The target was the toxin RelE1 from Pseudomonadota.

Target sequence: MHRVLFTERARADLDRLHAFLDAKSPRAAKRAVQRIIEGIDLLALFPRSGVIVKGDLRNAFIRFGHSRYVVRYKIDADTVLITRIWHGKEARK

Starting antibody Fv, numbered sequentially along each chain (H:, heavy; L:, light): VH: EVQLQQSGAELVRAGSSVKMSCKASGYTSTSGLMNWVKQRPGQGLEWIGYIYTGDGNTKYNEKFKGKTTLTVDKSSSTAYMQLRSLTSEDSAVYFCARKFWGLDGQPRDYWGQGTTLTVSS VL: DIQMTQTTSSLSASLGDRVTISCRASQDVEIWLNWYQQKPDGTVSLLIYYTSKLASGVPSRFSGSGSGTDYSLTISNLEQEDIATYFCQQEDDYPFTFGGGTKLEIK

In silico complex, binder last:
Amino acid sequence: MHRVLFTERARADLDRLHAFLDAKSPRAAKRAVQRIIEGIDLLALFPRSGVIVKGDLRNAFIRFGHSRYVVRYKIDADTVLITRIWHGKEARK
Amino acid sequence: EVQLQQSGAELVRAGSSVKMSCKASGYTSTSGLMNWVKQRPGQGLEWIGYIYTGDGNTKYNEKFKGKTTLTVDKSSSTAYMQLRSLTSEDSAVYFCARKFWGLDGQPRDYWGQGTTLTVSS
Amino acid sequence: DIQMTQTTSSLSASLGDRVTISCRASQDVEIWLNWYQQKPDGTVSLLIYYTSKLASGVPSRFSGSGSGTDYSLTISNLEQEDIATYFCQQEDDYPFTFGGGTKLEIK
């Protein structure tokens, strides 16, 4: 079982995604983040389940209602390192 | 760990304004919801509003709209709350509290030590 | 606004006791209920979030439960450091609101 860690950029992505939804519905914001975290926790069990994007980077896709979130990560020894998280309609940075 | 250091106690006259600060240190993160909470003596806690430190967007409790302005200076990791047209009802301890997601993906909710405001007539 | 009611404003108990503090919401707040501890020196910290999840560093003698409109915080094996005022807070809808607090004293 792999350990999950977030980069500072990834945890700030969570803050941004939460804040965006929270302005409309604090309940929806918390549920969306919970859904994202649940999807990330599955990467601890199935780290190679994401789609290879470039080099050692992978994307996992998390649905929440009509929204799709993208989690970019890599596998480093026993660690799943979450590097970016964004909404499917956002420009990735 | 994140530490929130609030500015010192204030004694001000009714009718004036005051601006208090809340500086974040410890973590390098500048993002998260900075909440402000009022506690009058012998009373519970009232949520005033928040500012998202990432883009400066705010949300206010309707009771505090017009009374309160929240701002943030990202370069100094400091949030500010200004209270206007002070009355004795504004005498209270004011807390800042930062909500954010940690490096382990778990929610965090850290509070400053509080700033005591006394409004004199 | 969602009103949060803690009908017990103060409570005395002995060291080692099991204490339960109640909180009632004016409407269903699902799991979005937190508990905060305010020490006598004024320090406030999160104890429980999402009804039953322990915040980082909180001793396991604290537990939370409830659903809908009725929630409780339980402290098992009461210790001297548990002298504090305990507040519930809902985060279901803005404005976020707190209960009036329950002051816990040790006999």

Every structure and binding outcome came from a computed prediction, not a measurement.

The first variant, V to I at position L:29, was favored by the calculation over the starting design. Neither side chain at this CDR-L1 position touched the target consistently, so contacts did not explain the gain. The variant became the parent sequence.

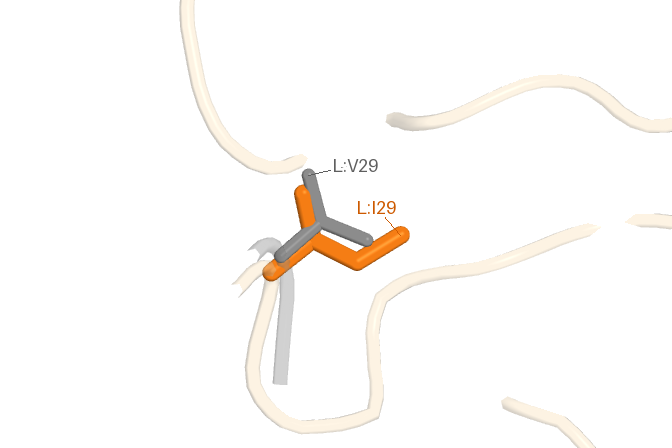
V to I at position L:29, with no target residue near enough to draw; close-ups show old side chains in gray, new ones in orange and target residues in blue. Each close-up shows one of several predicted models, with close polar atoms joined by dashes; the discussion ignores those that don't recur across predictions.

Combining T to Y at position H:30, W to V at H:101 and L to A at H:103 was disfavored. In CDR-H3, H:W101 had packed against target L14 and V33 and made backbone hydrogen bonds to target R11 and D15; valine kept only the L14 contact. H:A103 retained the backbone pairing with target F6 but lost the packing on R11, and H:Y30 made no lasting contact. The smaller CDR-H3 side chains probably covered too little of the target.

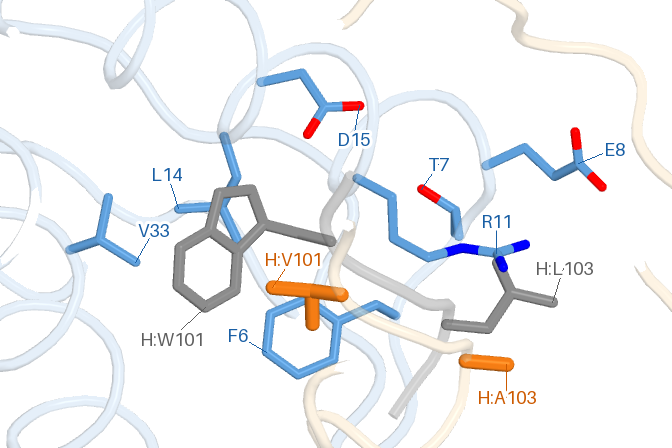
W to V at H:101 and L to A at H:103, near target F6, R11, L14, D15 and V33.

The calculation favored W to F at position H:101, L to F at H:103 and K to N at L:53, and all three were carried forward. H:F101 preserved the earlier contacts and added packing on target D15 and H18. H:F103 extended from target R11 to T7 and E8, while L:53 remained out of contact. Broader packing by the two rings was a plausible cause, although neither was tested alone.

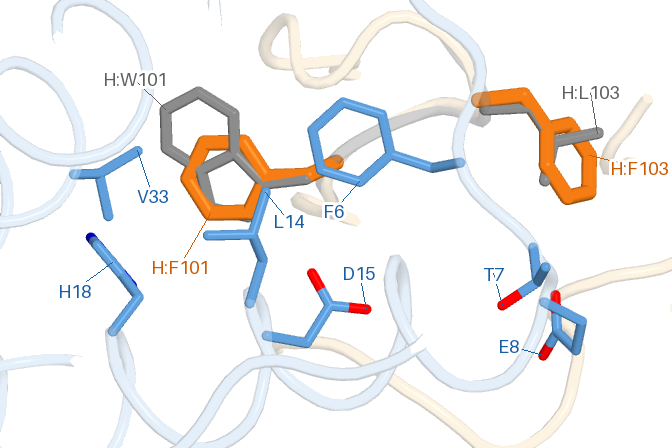
W to F at H:101 and L to F at H:103, among target F6, T7, E8, L14, D15, H18 and V33.

Substituting T to N at position H:30 left the prediction essentially unchanged. Neither residue engaged the target steadily, and the parent sequence was kept.

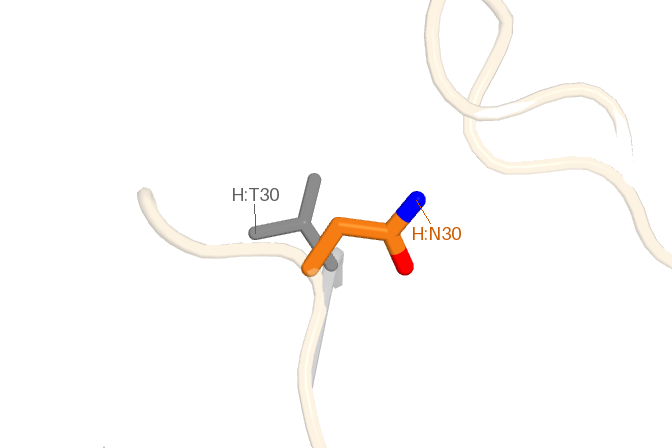
T to N at H:30, with no target residue near enough to draw.

A variant with G to S at position H:32, F to D at H:100 and F to E at H:103 was disfavored. H:E103 still paired with the backbone of target F6, but packed on L5 instead of T7, E8 and R11. The other two positions had little direct contact, yet H:S31 lost target D15 and H:Y50 lost its hydrogen bond to target D22. New carboxylates may have been poorly suited to the vicinity of target E8 and D15.

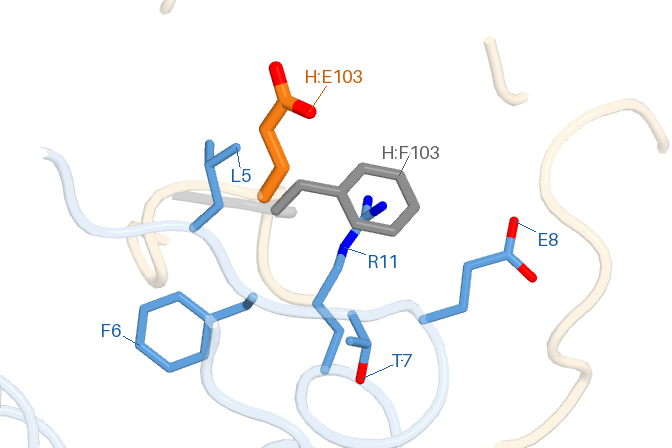
F to E at H:103, beside target L5, F6, T7, E8 and R11.

On its own, L to I at position H:33 was disfavored by the calculation. Leucine had only grazed target H18, A19 and D22, and isoleucine no longer reached A19. The hydrogen bonds from H:S31 to target D15 and from H:Y50 to target D22 also disappeared, suggesting that branching nearer the backbone disturbed neighboring residues.

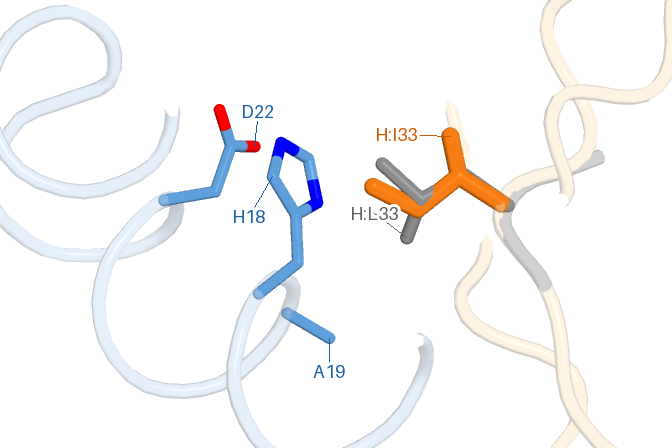
L to I at H:33, facing target H18, A19 and D22.

Together, K to H at position H:99, D to I at H:109 and Y to H at L:94 were favored and defined the new parent sequence. In CDR-L3, L:H94 kept tyrosine's hydrogen bond to target D22 and its packing on D22 and P26, and added A23. H:H99 brushed target H18, while H:I109 made no steady contact. Nearby, H:L33 gained packing on target A19, H:Y50 packed on D22, and H:K59 bonded to the backbone of A23. The fit along this helix appeared closer, but no single substitution could be credited.

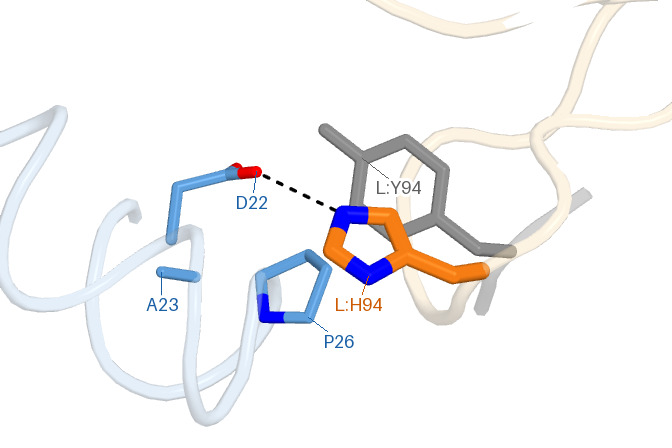
Y to H at L:94, against target D22, A23 and P26.

The calculation disfavored D to W at position H:104 with W to Q at L:32 and E to I at L:91. L:W32 had packed on target K30 and Q34, whereas glutamine reached only K30. L:I91 preserved the backbone hydrogen bond and packing at target K30. H:W104 gained target L5, but adjacent H:F103 lost T7 and E8. Reduced aromatic packing at both sites may have outweighed the new contact.

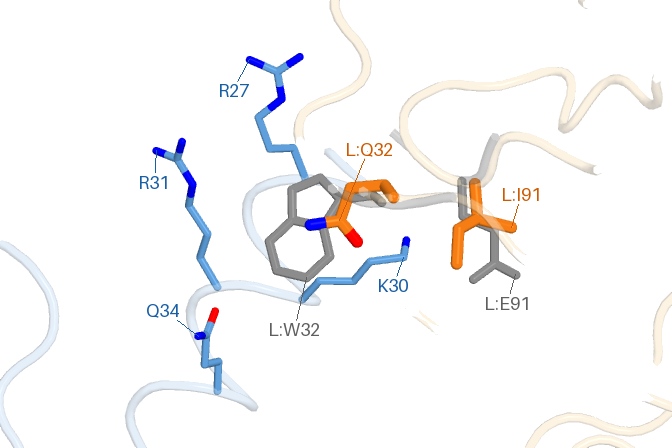
E to I at L:91 and W to Q at L:32, near target R27, K30, R31 and Q34.

No clear preference emerged for K to S at position H:59, F to L at H:100 and F to Y at H:103, so the parent sequence stood. H:Y103 reproduced the phenylalanine contacts and added a hydrogen bond to target E8. H:S59 gave up the bond to target A23, and H:100 remained peripheral. Either ring seemed acceptable at H:103, although offsetting effects could not be excluded.

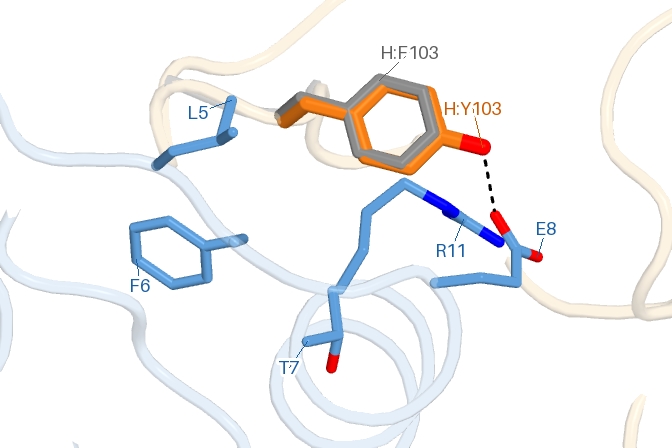
F to Y at H:103, beside target F6, T7, E8 and R11.

The combination of Y to F at position H:50, D to P at H:104 and D to S at L:93 was strongly disfavored. Without the hydroxyl, H:F50 in CDR-H2 packed on target D22 but could not hydrogen-bond to it. H:P104 gained packing on target F6, and L:93 stayed at the edge of P26. H:S31 lost target D15, and H:K59 lost its bond to A23. The missing hydroxyl and a proline-constrained CDR-H3 were both possible causes.

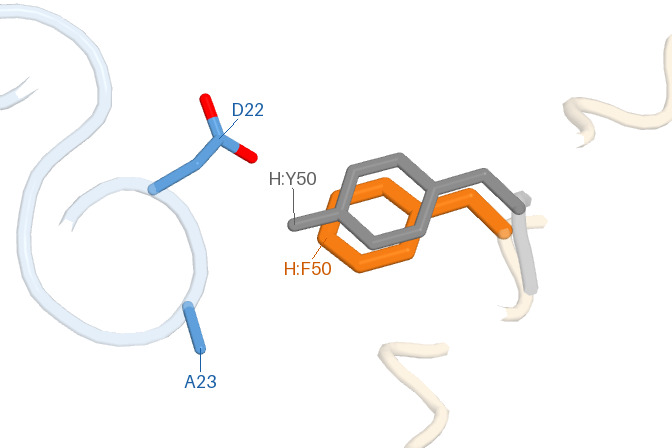
Y to F at H:50, near target D22 and A23.

Introducing F to N at position H:101, G to A at H:102 and F to M at H:103 was disfavored. H:N101 added hydrogen bonds to target D15 and H18 but, of its packing partners, retained only L14. H:M103 lost target T7 and the backbone pairing with F6, while H:102 remained marginal. The added polar contacts apparently did not compensate for losing the rings.

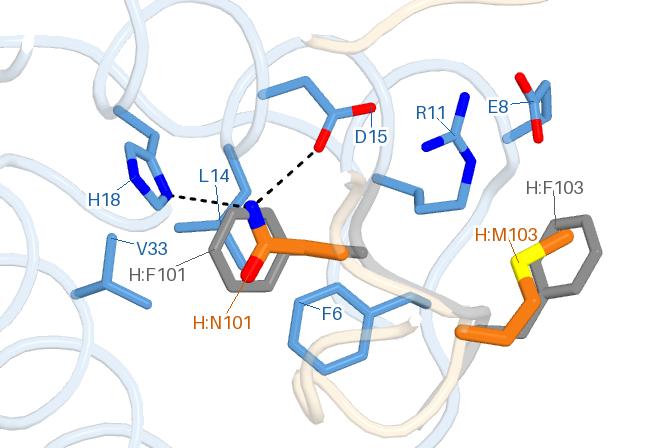
F to N at H:101 and F to M at H:103, among target F6, E8, R11, L14, D15, H18 and V33.

The calculation preferred the parent sequence to S to F at position H:29, F to I at H:103 and H to Y at L:94. H:F29 lost serine's hydrogen bonds to target E8 and R11, and H:I103 exchanged packing on those residues and T7 for L5. L:Y94 kept the bond to target D22 but lost A23. The weakened hold on E8 and R11 probably contributed.

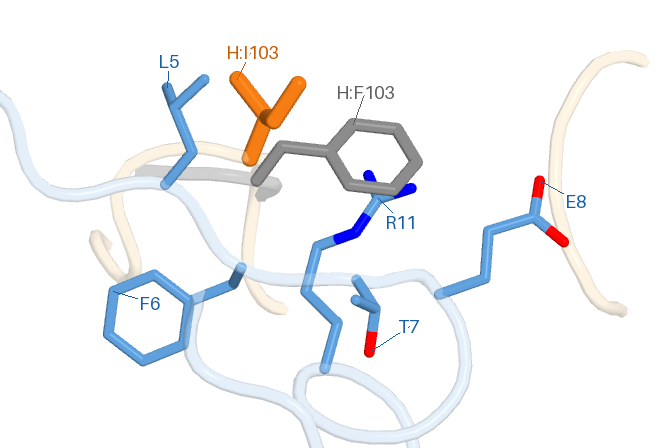
F to I at H:103, beside target L5, F6, T7, E8 and R11.

A variant carrying Y to D at position H:50, G to L at H:102 and H to N at L:94 was disfavored. H:D50 placed a negative charge beside target D22, L:N94 merely grazed P26, and H:L102 added no firm contact. H:K59 formed a salt bridge with target D22, but this apparently could not replace the two rings that had packed on it and bonded to it.

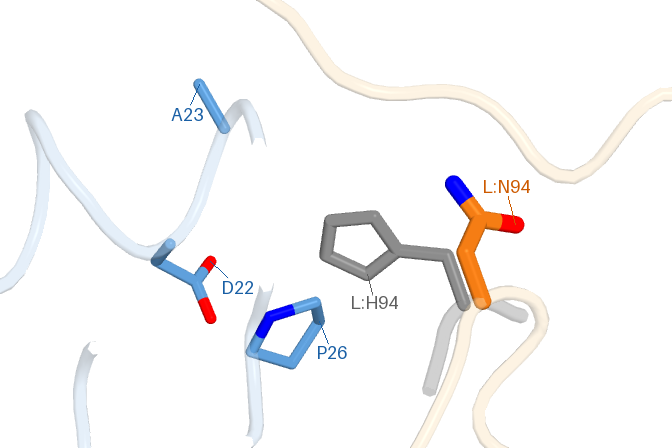
H to N at L:94, near target D22, A23 and P26.

The calculation was indifferent to Q to K at position H:106, R to Y at H:108 and I to K at L:31, and none was retained. Among the old residues, only H:Q106 had brushed the target, at I37, and none of the new ones made steady contact. L:Y50 traded packing on target K30 for a hydrogen bond to Q34, and L:D92 lost some contact with R27, without evident net effect.

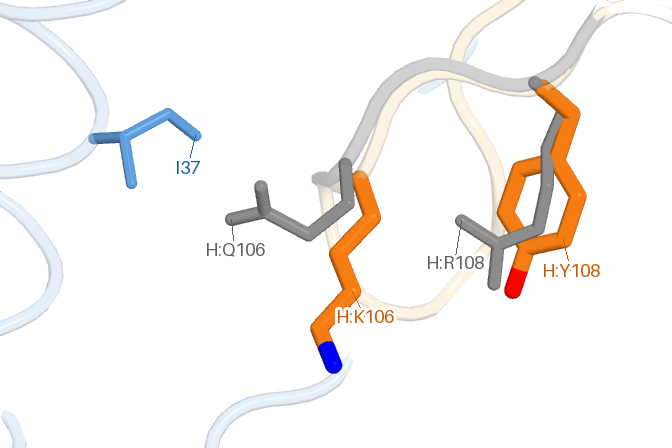
Q to K at H:106 and R to Y at H:108, with target I37.

Alone, H to W at position L:94 was neither favored nor disfavored, and histidine was kept. Tryptophan bonded to the backbone of target D22 and packed on A23, K24 and P26, while H:K59 lost its bond to A23. The site seemed to accommodate a larger ring that could still donate a hydrogen bond.

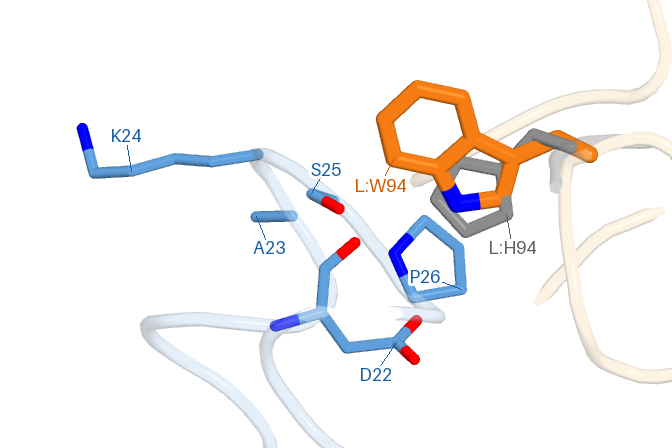
H to W at L:94, along target D22, A23, K24, S25 and P26.

Substituting S to E at position H:29, F to L at H:101 and D to F at H:104 was disfavored by the calculation. H:E29 lay against the like-charged target E8 and lost serine's two hydrogen bonds. H:L101 kept most of the phenylalanine contacts, except packing on target D15. H:F104 only grazed target I37, and H:F103 lost its backbone pairing with F6. Any of these losses could have contributed.

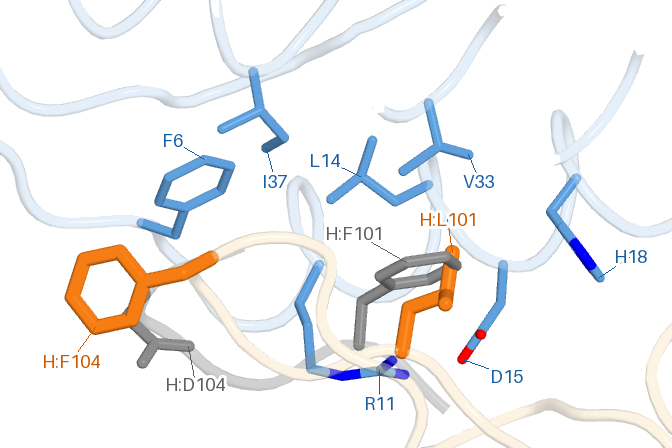
F to L at H:101 and D to F at H:104, near target F6, R11, L14, D15, H18, V33 and I37.

With G to A at position H:32, K to I at H:59 and Y to N at L:50, the prediction was about level with the parent sequence, which was retained. H:I59 replaced the hydrogen bond to target A23 with packing, and H:A32 made no steady contact. L:N50 largely withdrew from target K30, which gained a salt bridge to L:E91. H:S31 lost target D15, so that contact alone did not appear decisive.

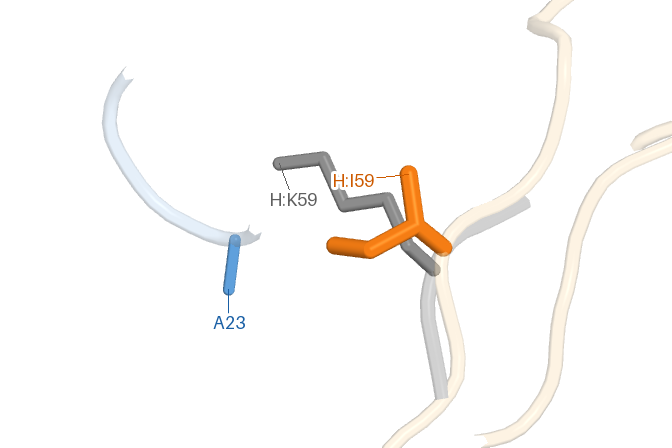
K to I at H:59, next to target A23.

The best design carried L:I29, L:N53, L:H94, H:H99, H:F101, H:F103 and H:I109. The calculation strongly favored it over the starting design and modelled its interface with confidence.

Final sequence: VH: EVQLQQSGAELVRAGSSVKMSCKASGYTSTSGLMNWVKQRPGQGLEWIGYIYTGDGNTKYNEKFKGKTTLTVDKSSSTAYMQLRSLTSEDSAVYFCARHFFGFDGQPRIYWGQGTTLTVSS VL: DIQMTQTTSSLSASLGDRVTISCRASQDIEIWLNWYQQKPDGTVSLLIYYTSNLASGVPSRFSGSGSGTDYSLTISNLEQEDIATYFCQQEDDHPFTFGGGTKLEIK

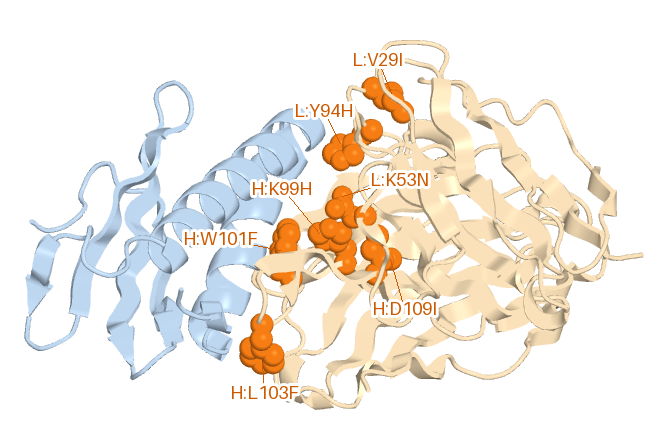
The final complex, with the target in pale blue, the binder in pale orange and side chains that differ from the start as orange spheres.

Overall, the predictions favored aromatic packing supported by well-placed hydrogen bonds. Phenylalanine suited H:101, against target L14, D15, H18 and V33. Phenylalanine or tyrosine suited H:103, covering target T7, E8 and R11 while pairing with the backbone of F6. Target D22 was best served by tyrosine at H:50 and a hydrogen-bonding ring, histidine or tryptophan, at L:94. The preferred designs also kept serine at H:29 for target E8 and R11, leucine at H:33 near A19, and tryptophan at L:32 on K30 and Q34. The acidic L:E30 and L:D92 complemented the basic patch of target R27 and R31, although neither was varied.

The predictions argued against non-aromatic residues at H:101 and H:103, isoleucine at H:33, loss of the H:Y50 hydroxyl, and new acidic residues beside target E8, D15 or D22. Except for the result at H:33, these warnings rested on combined substitutions and remained inferences.